Minibinder mutations against a Por secretion system C-terminal sorting domain-containing protein

The target is a bacterial Por secretion system C-terminal sorting domain-containing protein.

Target sequence: MKTIKRILMAGTLVATLTATANNEKLIAGNNSDVTITNSNETVDISILNTQNNTYTLYIYNPNGELVFKQSLGNDTSLGKRFNFEWAHKGDYKFTFVTNQGERSSYFVKTGHN

Starting binder sequence: SPSDRFTPRILARSKAEARRKADELARDNPDLADQLERLLAELPEGDEPVEIWVSISARRRRAA

Every structure and binding outcome described here is a computational prediction, not a measurement.

1. R5T/T7L changes the binder's first strand, where Arg5 makes backbone hydrogen bonds with the target's Trp86 and Ala87, and Thr7 with its Asn83. For binding, the pair is predicted to be beneficial, and it becomes the baseline. Thr5 and Leu7 keep the same bonds, which need no particular side chain, so the contacts leave the gain unexplained.

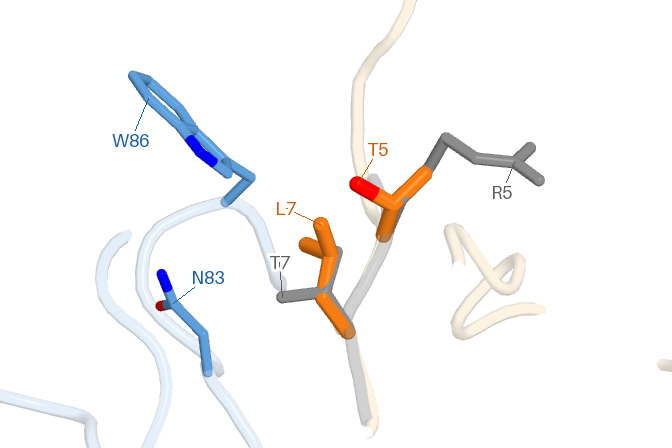
R5T/T7L beside target Asn83 and Trp86, with old side chains gray, new ones orange and target residues blue. The close-ups each come from a single predicted structure, whose polar contacts are dashed; some don't hold up in repeat predictions, and the text doesn't count them.

2. L7V/R60V replaces Leu7, backbone-paired with target Asn83, and loop residue Arg60, which forms a salt bridge and backbone hydrogen bond with target Glu65. Here the mutations sharply lower predicted binding. No reliable complex emerges. Valine cannot supply the salt bridge, though either substitution could be responsible.

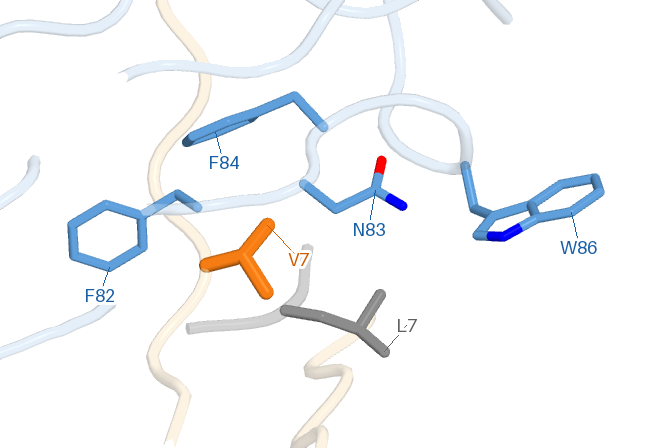
L7V with target Phe82, Asn83, Phe84 and Trp86.

3. L25I/R61A alters Leu25, which rests against the target's Phe68 and Gln70 from the first helix, and Arg61, which grazes its Val67. With both mutations, expected affinity falls steeply and the binder's placement is uncertain. Isoleucine branches nearer the backbone and may fit the helix less well, but its effect is not isolated.

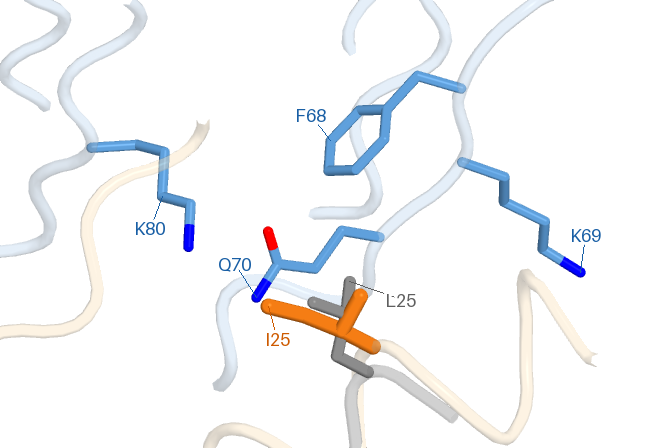
L25I with target Phe68, Lys69, Gln70 and Lys80.

4. S3L/W53M changes Ser3, a loop residue brushing target Trp86, and Trp53, which lies against target Arg81 and Asn83 from the second strand. The pair seems to hurt modelled binding badly, leaving no dependable pose. Flexible methionine may be a poor substitute for a broad ring beside arginine.

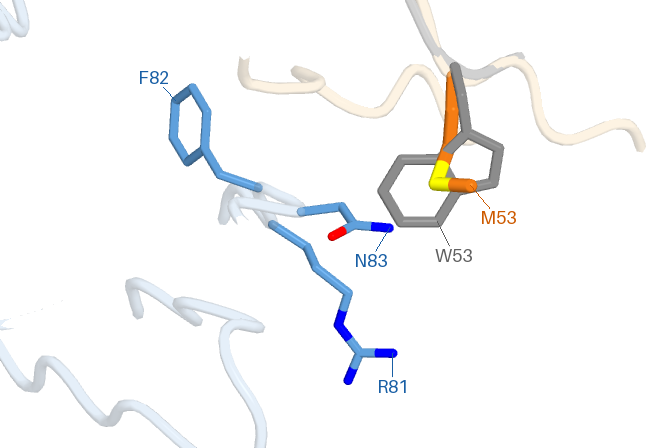
W53M with target Arg81, Phe82 and Asn83.

5. D4T/N29W affects two loops: Asp4 hydrogen-bonds to the target's His88 and Trp86 backbone, and Asn29 to its Lys69 backbone. In this variant, predicted recognition is far poorer than in the baseline, with no settled binding mode. Bulky tryptophan may not fit where asparagine does, although Thr4 could contribute.

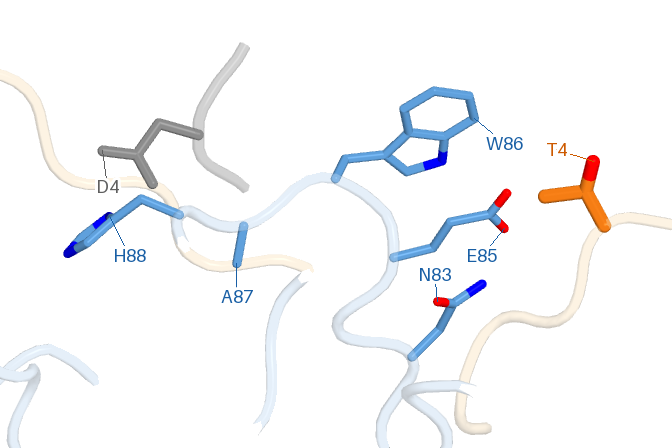
D4T with target Asn83, Trp86, Ala87 and His88.

6. T5Y/L7V replaces the strand residues whose backbones pair with the target's Trp86, Ala87 and Asn83. For binding, the combination is predicted to be strongly detrimental. No trustworthy pose results. Val7 recurs from variant 2, but the contacts offer no explanation, and similarly branched threonine occupies that position in the starting design.

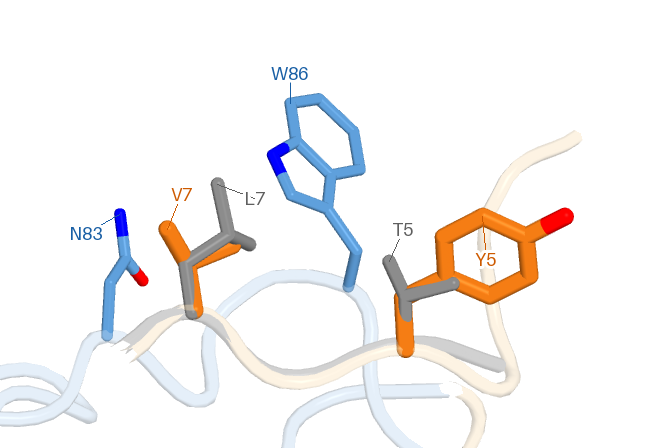
T5Y/L7V with target Asn83 and Trp86.

7. R9W/D28T changes Arg9, which bonds through its backbone to target Lys80 and Arg81 and lies against the latter's like charge. It also replaces helix residue Asp28, which touches target Lys69 and Gln70 and hydrogen-bonds to the Ser71 backbone. Here computed binding drops greatly, and the complex is poorly defined. Any relief of repulsion may be outweighed by tryptophan's bulk or the loss of aspartate.

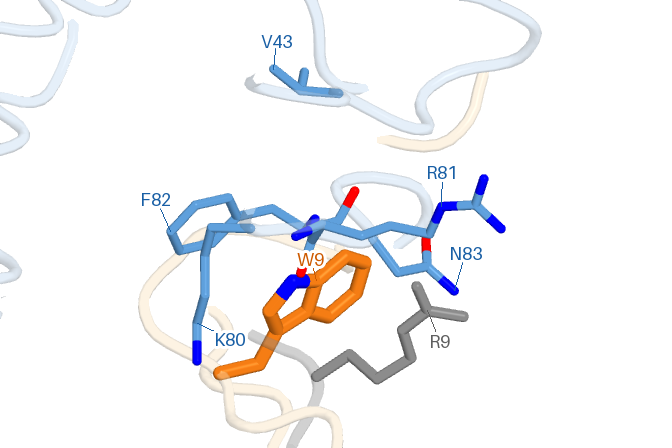
R9W with target Lys80, Arg81, Phe82 and Asn83.

8. N29D/R61M alters Asn29, hydrogen-bonded to the target's Lys69 backbone, and Arg61, in slight contact with its Val67. Should the binder carry both, its affinity is expected to fall markedly. It finds no convincing position. Aspartate cannot donate a side-chain hydrogen bond as asparagine can, which may matter, though Arg61 is also lost, as in variant 3.

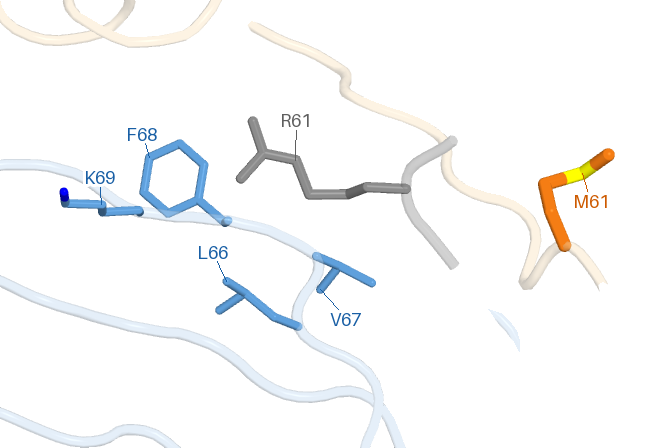
R61M with target Leu66, Val67, Phe68 and Lys69.

9. S3V/L7Y changes Ser3, at the edge of target Trp86, and Leu7, backbone-paired with target Asn83. These mutations seem to hurt predicted binding severely and give no reliable arrangement. Tyrosine might crowd the paired strands, but the earlier contacts do not establish a cause.

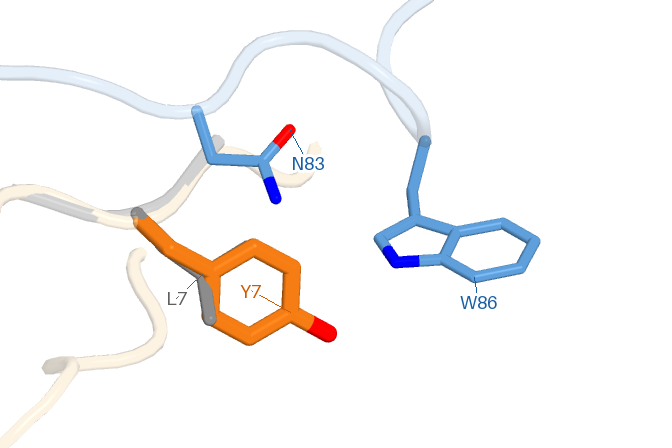
L7Y with target Asn83 and Trp86.

10. F6V/L25K replaces Phe6, nestled among the target's Val67, Phe68, Phe82 and Phe84, and Leu25, against its Phe68 and Gln70. Modelled recognition is much poorer than in the baseline, and the pose is doubtful. Valine probably underfills the aromatic patch, while lysine brings charge to its edge.

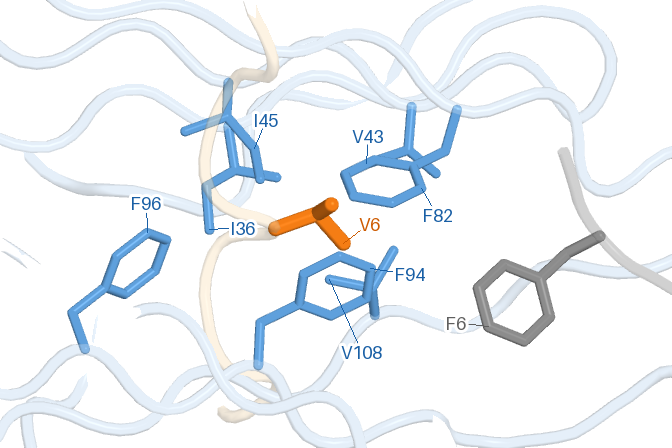
F6V with target residues including Val43, Ile45, Phe82 and Phe94.

11. P8G/I56P changes Pro8, which contacts target Phe68 and Phe82 from the first strand, and Ile56, which contacts Phe68 from the second. The pair is predicted to be highly detrimental to binding. No clear pose remains. Glycine removes a nonpolar ring, and proline at position 56 may distort the binder's own sheet.

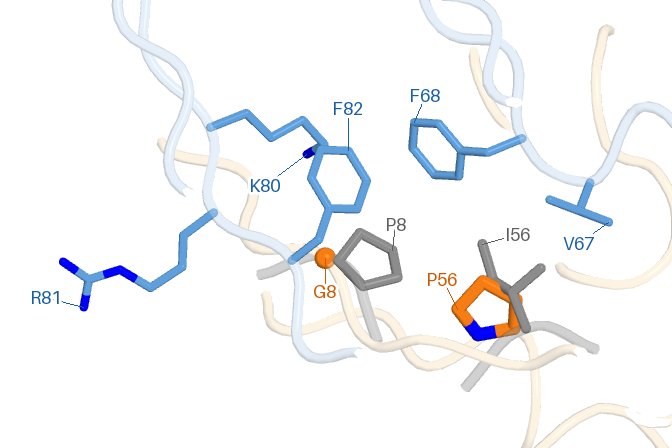
P8G/I56P with target Val67, Phe68, Arg81 and Phe82.

12. F6H/P8K alters Phe6 and Pro8, which both lie against the target's Phe68 and Phe82. Here the mutations greatly lower computed binding, with no credible placement. Polar histidine and charged lysine are probably poor partners for this hydrophobic surface.

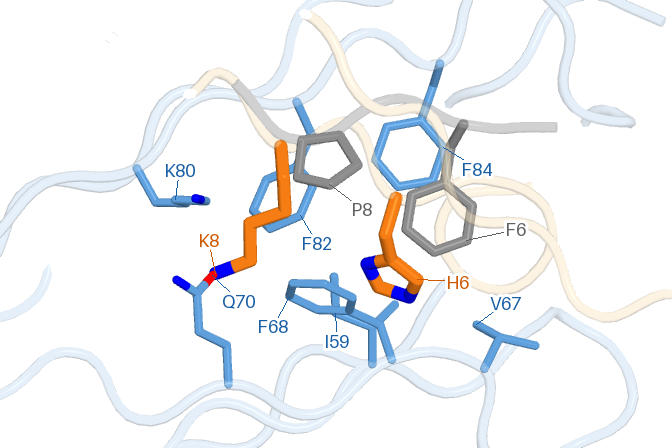
F6H/P8K with target Val67, Phe68, Phe82 and Phe84.

13. F6E/L25F replaces Phe6 and Leu25, which share contact with target Phe68. With these mutations, expected affinity falls sharply and the binding mode is unresolved. Burying glutamate among phenylalanines is probably costly, and a larger ring at position 25 may add crowding.

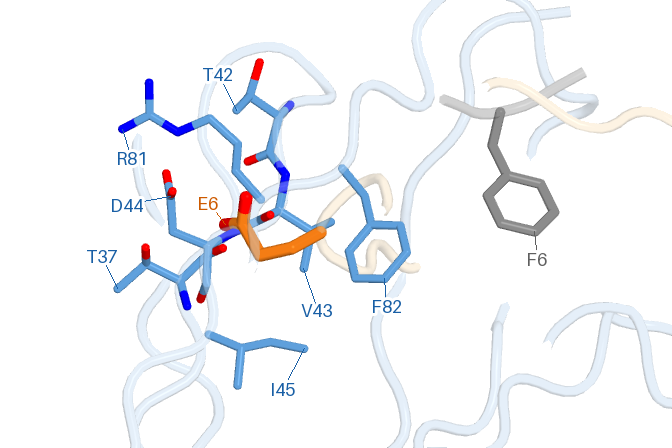
F6E with target residues including Val43, Ile45, Arg81 and Phe82.

14. S1P/R62L changes Ser1 and Arg62, loop residues at opposite ends of the binder with no persistent target contact. The pair seems to help predicted binding greatly and becomes the baseline. Pro1 rests on target Trp86, while Leu62 pairs its backbone with target Leu66 and lies against Leu66, Phe68 and Lys69. The binder's Arg60 shifts its packing from target Glu65 to Val67, whose backbone it hydrogen-bonds, and its Arg61 now contacts Glu65. Nonpolar contacts probably anchor both ends, though neither mutation is tested alone.

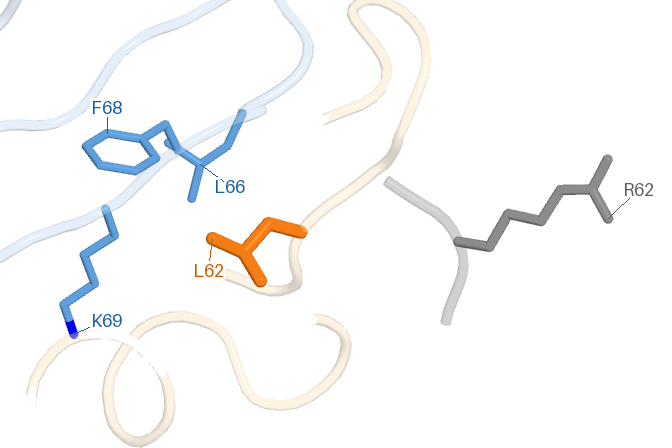
R62L with target Leu66, Phe68 and Lys69.

15. F6L/E42V replaces Phe6, among the target's Val67, Phe68, Phe82 and Phe84, and Glu42, a second-helix residue with no lasting target contact. In this variant, predicted recognition is far poorer than in the baseline, without a dependable pose. Even hydrophobic leucine may lack the size and flat face this patch suits, although Val42 could also unsettle the helix.

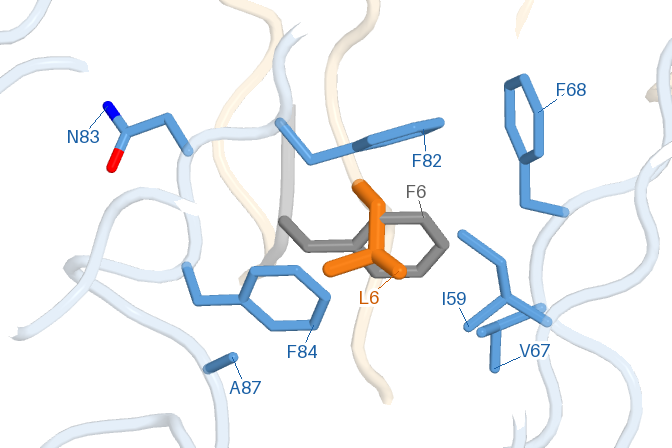
F6L with target Val67, Phe68, Phe82 and Phe84.

16. A58L/A63S alters the binder's tail, where the Ala58 backbone hydrogen-bonds to target Asn61 and Ala63 grazes target Leu66. For binding, the pair is predicted to be very detrimental. The complex is no longer well defined. Leucine may be too large for such a close backbone approach, but serine's part is unknown.

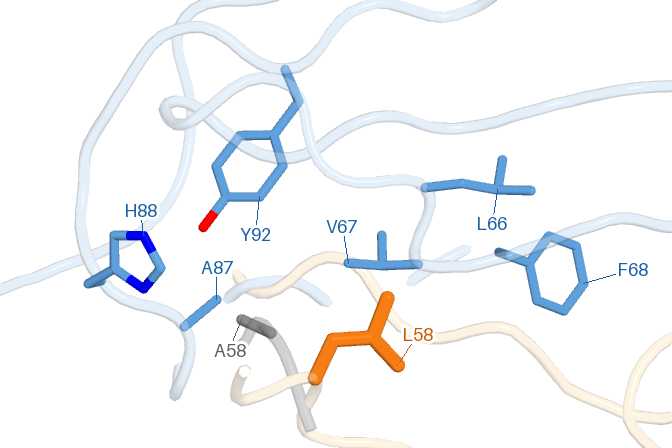
A58L with target Val67, Phe68, His88 and Tyr92.

17. S3P/D4G changes Ser3, which brushes target Trp86, and Asp4, which bonds to target His88 and the Trp86 backbone. Here predicted binding stays about steady, and the baseline is unchanged. Pro3 still grazes Trp86 and Gly4 keeps the backbone bond, but the contacts from position 4 to His88 disappear, as does the bond from binder Thr5 to Trp86. The aspartate side chain thus appears dispensable, at least alongside Pro3.

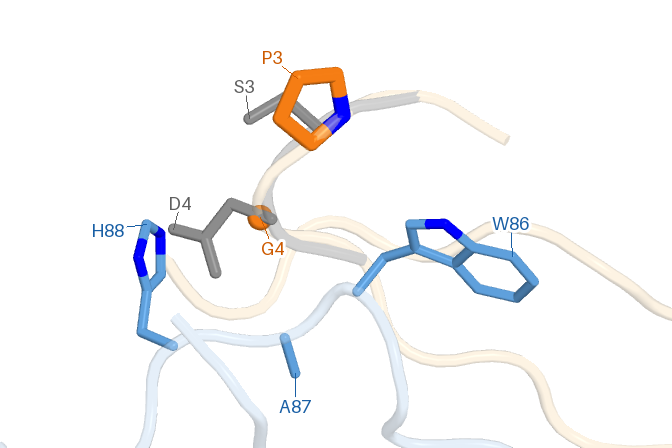
S3P/D4G with target Trp86, Ala87 and His88.

The best design is variant 14, which carries S1P/R5T/T7L/R62L. It is predicted to bind far better than the starting design, with a confidently modelled interface.

Final binder sequence: PPSDTFLPRILARSKAEARRKADELARDNPDLADQLERLLAELPEGDEPVEIWVSISARRRLAA

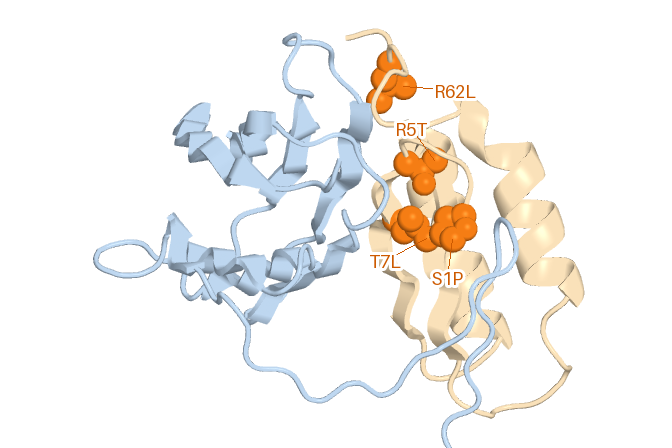
The whole final complex, with the target pale blue, the binder pale orange and side chains that differ from the start as orange spheres.

The predictions favor a binder strand, residues 4 to 9, that pairs its backbone along the target's Lys80 to Ala87 stretch. The target's hydrophobic patch of Val67, Phe68, Phe82 and Phe84 appears to want an aromatic ring at binder position 6, with nonpolar support from Pro8, Leu25 and Ile56. Binder Trp53 covers target Arg81 and Asn83, while the short polar side chains of binder Asp28 and Asn29 reach the target backbone at Ser71 and Lys69.

The favored additions are Thr5 with Leu7, and nonpolar residues at both ends. In the final model, binder Pro1 and Leu7 lie against target Trp86, binder Leu62 lies against target Leu66 and Phe68, and binder Arg61 forms a salt bridge with target Glu65.

The predictions argue against smaller, polar or charged residues at binder positions 6 and 8, and suggest caution in replacing Leu7, Leu25, Asn29 or Trp53 or enlarging Ala58. Positions 3 and 4 tolerate proline and glycine together. Because every variant combines two mutations, these single-position preferences remain inferences.